Interviewer: The target is proline reductase from Bacillota, with this sequence: MKVVLLFDQTQAGLGGKENPMLPLGGKNMGIGAYNMLEPFLKKQDASVIATLYCGDGFYLENKEDVTKKIAGMVKKMSPDVVIAAPSYNYEGYAKMCAEVGIFIEEKVNIPVVTAMSTECDSVISAYKDKITIVKMPKKGGTGLTDSLDHICQLAGLKARNDNLEEFKNSFCY

The starting minibinder is: SLRAKIAYIKEEYVEYQQDLREDLEGIKAHPASPSRDADAKLVKQKMANNRGGFEYGLEELERALAAQ

Predicted starting complex, target first:
């Protein structure tokens, strides 16, 4: 299956908290956190065709423009699924993933996977009923590796249009 | 100024790496298991990814400063 990754500056390996204004960009390959996801993507017979990235601060200041541009790129590339994860405890990235992900699912009809820890409670509370959000452990908790596997498992389920109910009950908010 | 921004990003990097070290310590406080060891390895990969991103951004700013 064909995957597009959606990352902030940190997951893309193009900065951290200090580079929140990284402009929207893309690469026709996996970058940054792709290396952590790659073993689990292989288990799903998945290929990353592109990584789209945007600084979480840049997104927050340019939401409408960034959302429309990402959705347009996703529509043109026509992946089977978008992985807008892993957000961990990064609330700004989590918010971008949920809001852009909802727009993509609603306007482009391509499935999106999001994932974050309970430390992103405001995002979870606002969006869990509008997009599927995979549970990730809190800072210092165990199950981190399992959560990356769950992200990729959900990507596979959504790409195949498989029943999600058992997975959601076990691993999603 | 570029110098002030460079000083700021160095401080933020140190704080963020410290947060990740605390995350790693929390994982290592759990009973020994292959699952715990895999999680610890993954947090070390997060630290390496963050370091790479910081080094990239610092290099760009230092290059800009040298061009002034």
């Amino acid at each position: 299956m064909k995957v597009v990754l959606l990352f902030d500056q940190t997951q893309a390996g193009l900065g951290g908290k200090e580079n929140p204004m990284l402009p929207l960009g893309g690469k026709n390959m996996g970058i940054g956190a792709y290396n952590m996801l790659e073993p689990f993507l292989k288990k799903q017979d998945a290929s990353v065709i592109a990584t789209l990235y945007c600084g979480d601060g840049f997104y927050l200041e340019n939401k409408e423009d960034v959302t429309k541009k990402i959705a347009g790129m996703v529509k043109k590339m026509s992946p089977d699924v978008v992985i807008a994860a892993p957000s961990y405890n990064y609330e700004g990235y989590a918010k971008m993933c949920a809001e852009v992900g909802i727009f993509i699912e609603e306007k482009v009809n391509i499935p999106v996977v999001t994932a974050m820890s309970t430390e992103c409670d405001s995002v979870i509370s606002a969006y869990k009923d509008k997009i599927t959000i995979v549970k990730m452990p809190k800072k210092g908790g165990t199950g981190l590796t399992d959560s990356l596997d769950h992200i990729c498992q959900l990507a596979g389920l959504k790409a195949r249009n498989d029943n999600l109910e058992e997975f959601k009950n076990s691993f999603c908010y | 100024s570029l110098r002030a921004k460079i000083a700021y990003i160095k401080e933020e990097y140190v704080e963020y790496q410290q947060d990740l070290r605390e995350d790693l310590e929390g994982i290592k406080a759990h009973p020994a298991s292959p699952s715990r060891d895999a999680d610890a390895k993954l947090v070390k990969q997060k630290m390496a990814n963050n370091r790479g991103g910081f080094e990239y951004g610092l290099e760009e700013l230092e290059r800009a400063l040298a061009a002034q």

Designer: All structures and binding outcomes here are computed predictions, not measurements.

Interviewer: How would A38N change the binder's engagement with the target?

Designer: Predicted engagement stays about the same, so the start remains the parent sequence, our best so far. This replacement puts a polar amide in the binder's second helix, but neither version settles reliably on the target, so there are no contacts to compare.

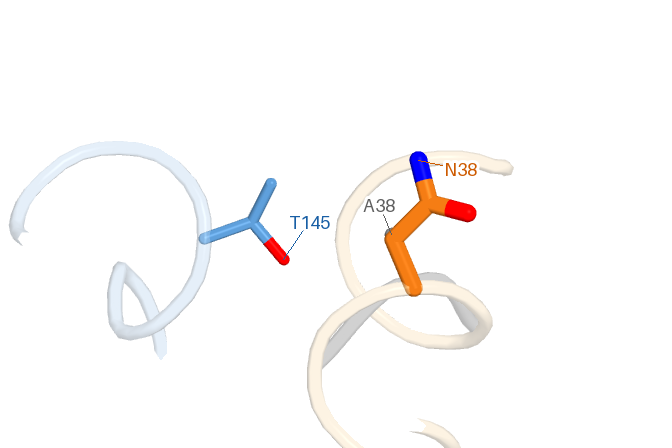
A38N is shown near target Thr145, with the old side chain gray, the new one orange and the target blue. Dashes in these pictures mark polar contacts in a single prediction; the text goes by what most predictions agree on, which may be fewer bonds.

Interviewer: Suppose K46L and G53L were present. Would this become a poorer binder?

Designer: Yes, it is predicted to be poorer, and both are dropped. They add hydrophobic side chains to the second helix, but with no trustworthy placement before or after, the cause is unclear.

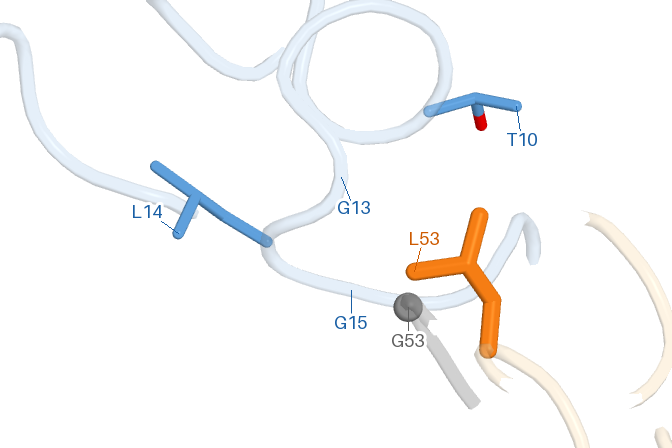
G53L is shown with target Thr10, Gly13, Leu14 and Gly15.

Interviewer: How's binding affected by E12V with E59G?

Designer: Very positively in the prediction, and both enter the parent sequence. The binder now has a credible placement. Its Val12, in the first helix, rests against target Lys17 and Glu18, while its Gly59, in the second, makes no lasting contact. Removing a negative charge beside target Glu18 may help, though neither replacement can be credited alone.

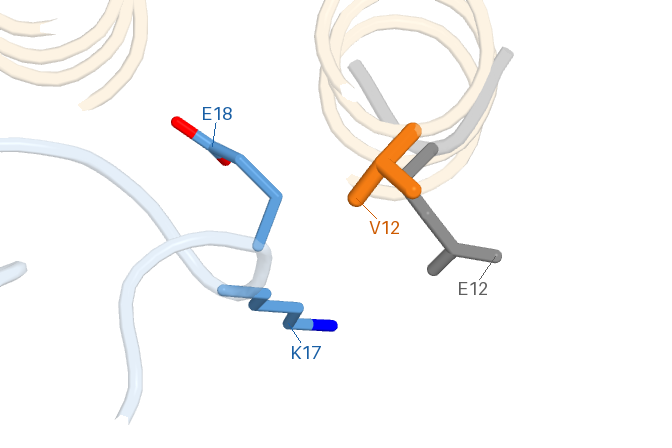
E12V is shown with target Lys17 and Glu18.

Interviewer: How would I27V change engagement?

Designer: It strengthens predicted engagement and is kept. At this first-helix position, both isoleucine and valine touch target Gly140 and share a backbone-to-backbone hydrogen bond with it. The contacts don't explain why the smaller side chain does better.

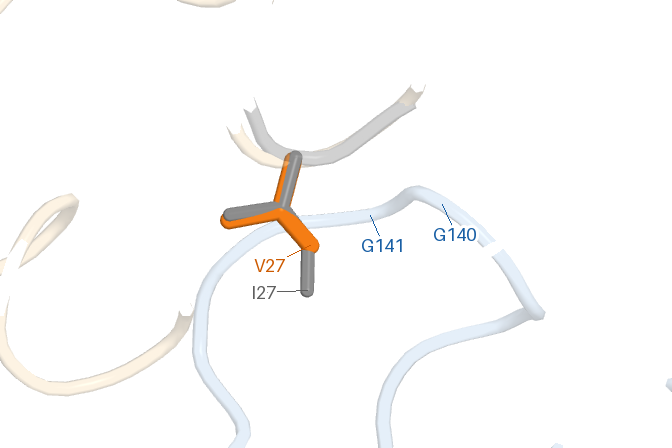
I27V is shown with target Gly140 and Gly141.

Interviewer: Suppose G57R were present. Would binding suffer?

Designer: No, it is expected to improve, and the replacement carries forward. Glycine offers no stable contact from this spot in the second helix, whereas arginine reaches target Asn19. That reach may help, as may arginine's greater tendency to form a helix.

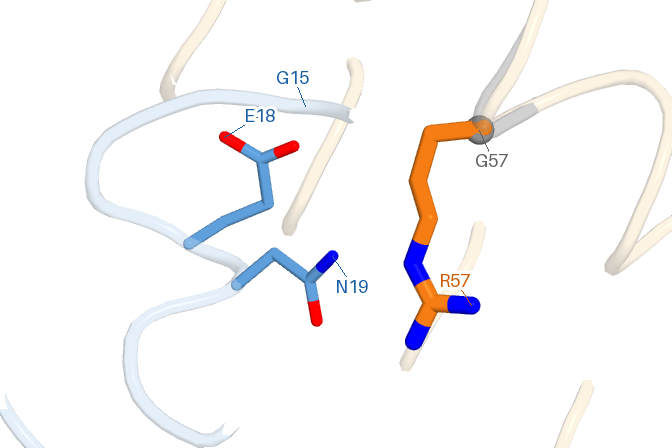
G57R is shown with target Gly15, Glu18 and Asn19.

Interviewer: How's binding affected by D39S?

Designer: Predicted binding falls sharply, so Asp39 stays in the binder's second helix. It hydrogen-bonds to the backbone of target Gly143, Leu144 and Thr145, and to the Thr145 side chain. Serine keeps the bonds to Gly143 and Leu144 but loses Thr145. A target helix begins here, and aspartate's negative charge probably suits its exposed backbone amides.

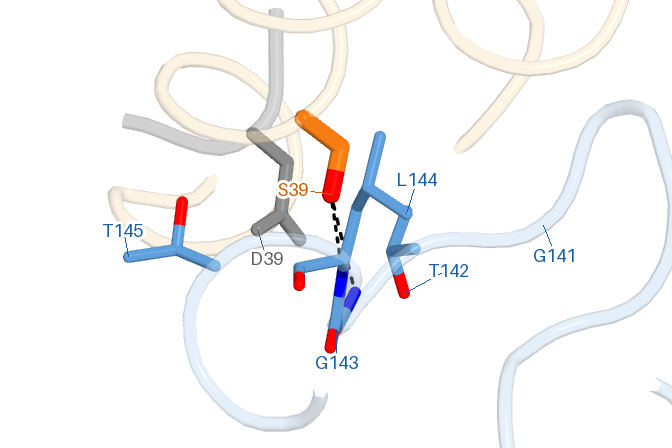
D39S is shown with target Gly141 through Thr145.

Interviewer: What would Y16E do to engagement?

Designer: It strengthens modelled engagement and joins the parent sequence. Tyrosine, in the first helix, touches and hydrogen-bonds to target Tyr90. Glutamate instead lies against target Lys17 and bonds to its backbone, while binder Arg57 gains contact with target Gly15. An acid plausibly suits the neighborhood of that lysine.

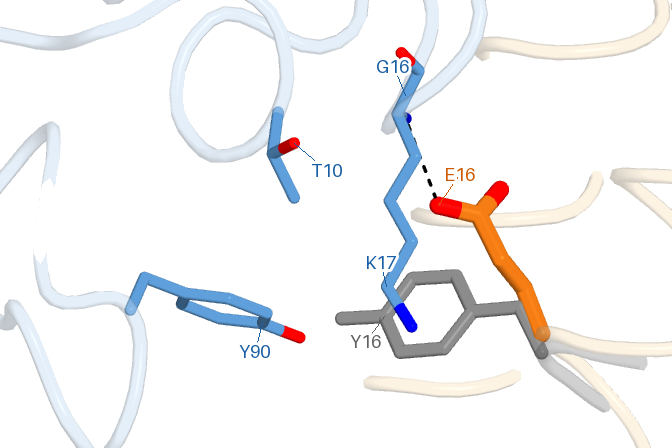
Y16E is shown with target Thr10, Gly16, Lys17 and Tyr90.

Interviewer: Suppose the design carried D39I. Would it be a poorer binder?

Designer: Yes, far poorer by prediction, so it is discarded. Isoleucine touches target Thr142 but cannot supply aspartate's side-chain hydrogen bonds. Binder Val27 also loses its backbone bond to target Gly140.

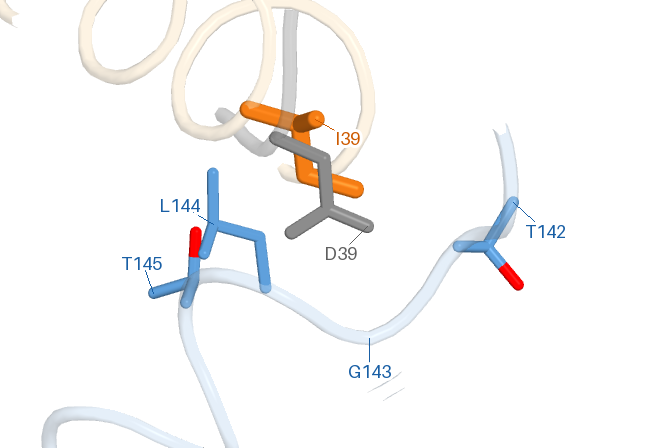
D39I is shown with target Thr142 through Thr145.

Interviewer: How's binding affected by H30S with D39F?

Designer: Very negatively in the model, and neither is kept. In the parent sequence, loop residue His30 leans on target Gly141 and Thr142, beside the stretch that binder Asp39 holds. With serine and phenylalanine, the binder has no dependable placement. Losing aspartate's bonds is a likely contributor, but the effects aren't separated.

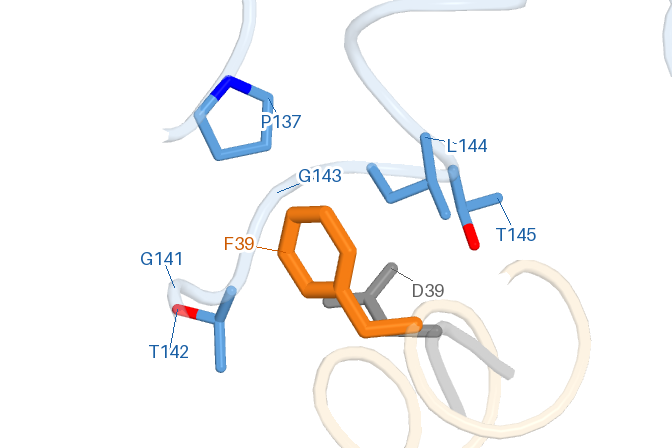
D39F is overlaid on the parent's pose, with target Pro137 and Gly141 through Thr145.

Interviewer: How would D19Y change engagement?

Designer: It leaves predicted engagement essentially unchanged, and the parent sequence stands. Aspartate, in the first helix, forms a salt bridge with target Lys139. Tyrosine instead lies against target Lys139 and Asn89 and hydrogen-bonds to Asn89 and Glu119, apparently an even trade.

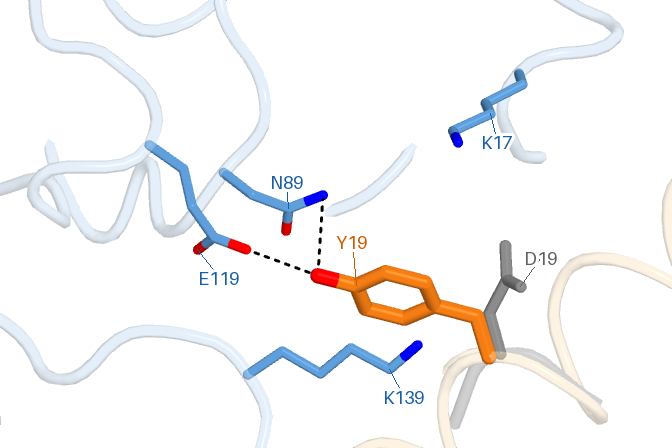
D19Y is shown with target Lys17, Asn89, Glu119 and Lys139.

Interviewer: Suppose D39F and Y56L were present. Would binding be weaker?

Designer: Yes, it is predicted to be much weaker, and both are dropped. The design removes binder Asp39's bonding group and the ring of second-helix Tyr56, which rests on target Leu14. It can no longer be placed with confidence, and Y56L's share of the damage is unknown.

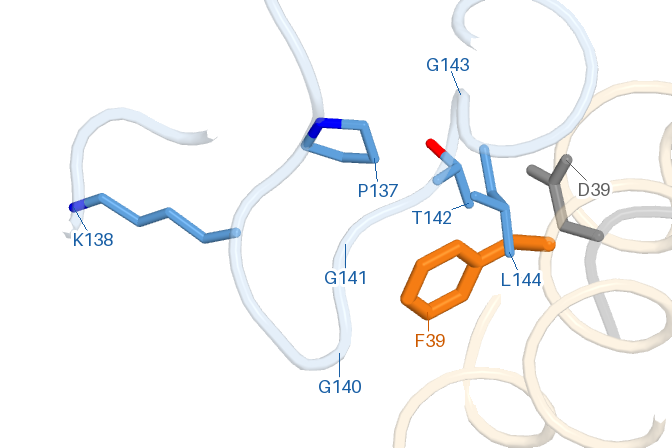
D39F is overlaid on the parent's pose, with target Pro137, Lys138 and Gly140 through Leu144.

Interviewer: How's binding affected by E22D?

Designer: It isn't, really, in the prediction, so the parent sequence keeps Glu22. This first-helix glutamate forms a salt bridge with target Lys139, while the shorter aspartate makes no consistent contact. That bridge seems dispensable.

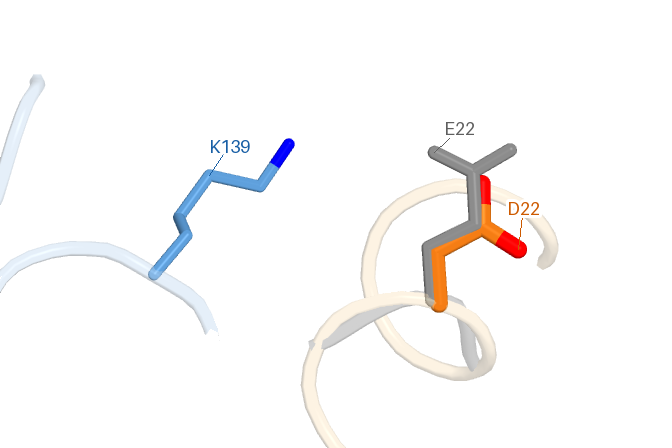
E22D is shown with target Lys139.

Interviewer: How would E16L alter engagement?

Designer: It weakens computed engagement and is set aside. Leucine still touches target Lys17 but has neither glutamate's charge nor its hydrogen bond, and binder Arg57 loses a salt bridge with target Glu18. Packing alone appears to be a poor substitute here.

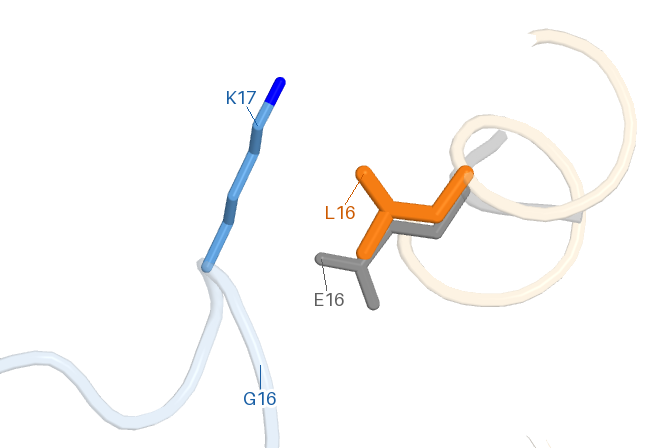
E16L is shown with target Gly16 and Lys17.

Interviewer: With D39L present, would this be a poorer binder?

Designer: Yes, a far poorer one is predicted, so aspartate stays. Leucine is similarly branched and contacts target Thr142 and Leu144, but the hydrogen bonds vanish, as does binder Asp23's bond to target Gly140. Shape without polarity seems insufficient.

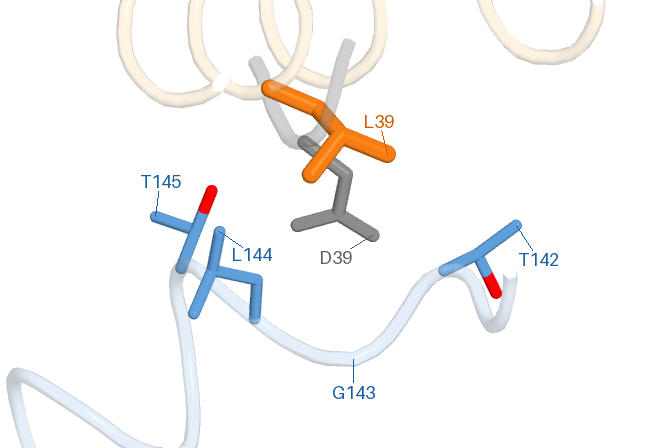
D39L is shown with target Thr142 through Thr145.

Interviewer: How's binding affected by I9L with E16D?

Designer: Hardly at all, as modelled, and neither is adopted. At binder position 9, in the first helix, leucine meets target Glu18 as isoleucine does. Binder Asp16 only grazes target Lys17, without glutamate's hydrogen bond. Negative charge may therefore matter more than that bond, unless I9L is compensating.

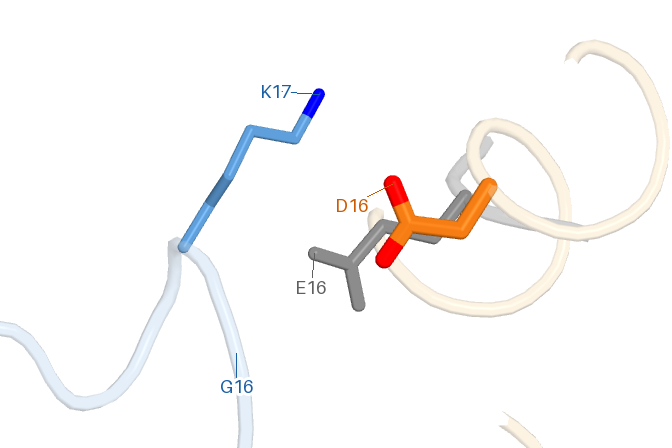
E16D is shown with target Gly16 and Lys17.

Interviewer: How would D39E change engagement?

Designer: It weakens predicted engagement and is not kept. Glutamate preserves the hydrogen bonds to target Gly143, Leu144 and Thr145, but its extra length may shift the binder. Consistent with that, binder Asp23 loses its bond to target Gly140 and takes over from binder Glu22 in pairing with target Lys139.

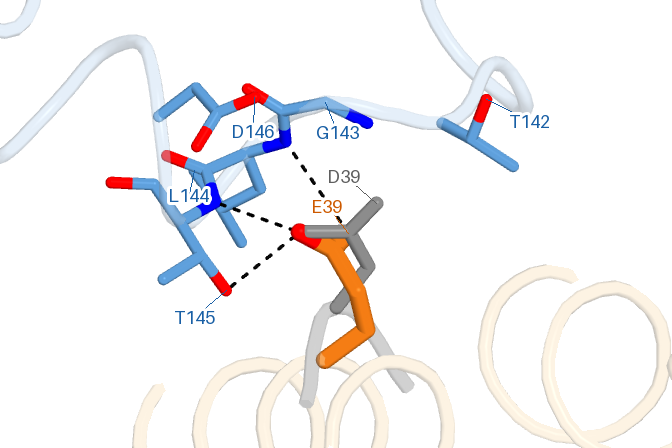
D39E is shown with target Thr142 through Asp146.

Interviewer: Suppose D19L and Y56W were present. Would binding suffer?

Designer: Yes, it is expected to, so the parent sequence stands. Leucine gives up binder Asp19's salt bridge with target Lys139. Tryptophan retains the contact with target Leu14, but neighboring binder Arg57 loses its packing against target Gly15 and Glu18. Either replacement, or both, could be responsible.

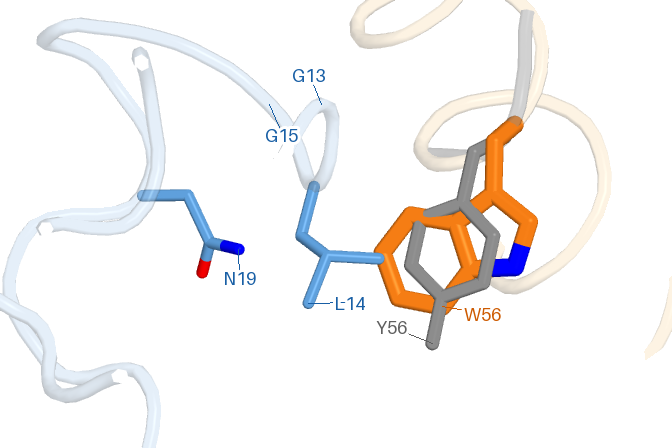
Y56W is shown with target Gly13, Leu14, Gly15 and Asn19.

Interviewer: Which design is best overall?

Designer: The one carrying E12V, Y16E, I27V, G57R and E59G, which is predicted to bind far better than the start: SLRAKIAYIKEVYVEEQQDLREDLEGVKAHPASPSRDADAKLVKQKMANNRGGFEYRLGELERALAAQ

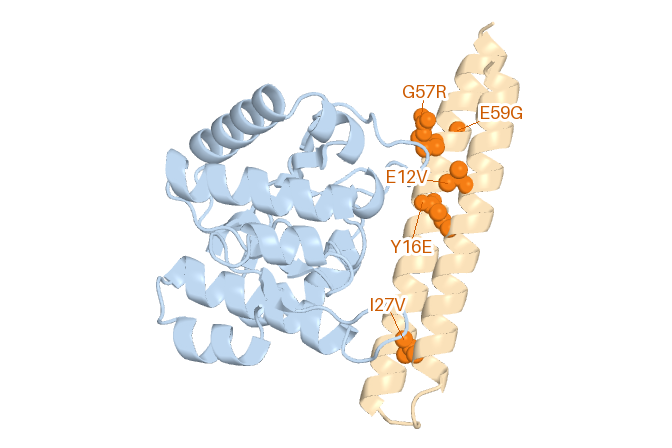
The final complex shows the target in pale blue and the binder in pale orange, with side chains that differ from the start as orange spheres.

Interviewer: What does this target want from a binder?

Designer: The predictions most clearly favor aspartate at binder position 39, hydrogen-bonded to target Gly143 through Thr145. Beside it, binder Asp23, Val27 and His30 hold the target loop from Lys139 to Thr142, with valine preferred over isoleucine. Binder Leu42, Gln45, Lys46 and Asn49 cover the area around target Asn35 and Met36, though their individual importance is untested.

Along target Leu14 through Asn19, the favored design has an acid at binder position 16 and a long, positive arginine at 57, with binder Val12 and Tyr56 supplying packing. Binder positions 19 and 22 look more forgiving, accepting tyrosine and aspartate respectively. The predictions argue against tyrosine or leucine at binder position 16, against lengthening Asp39 to glutamate, and most strongly against exchanging that aspartate for serine or a hydrophobic side chain.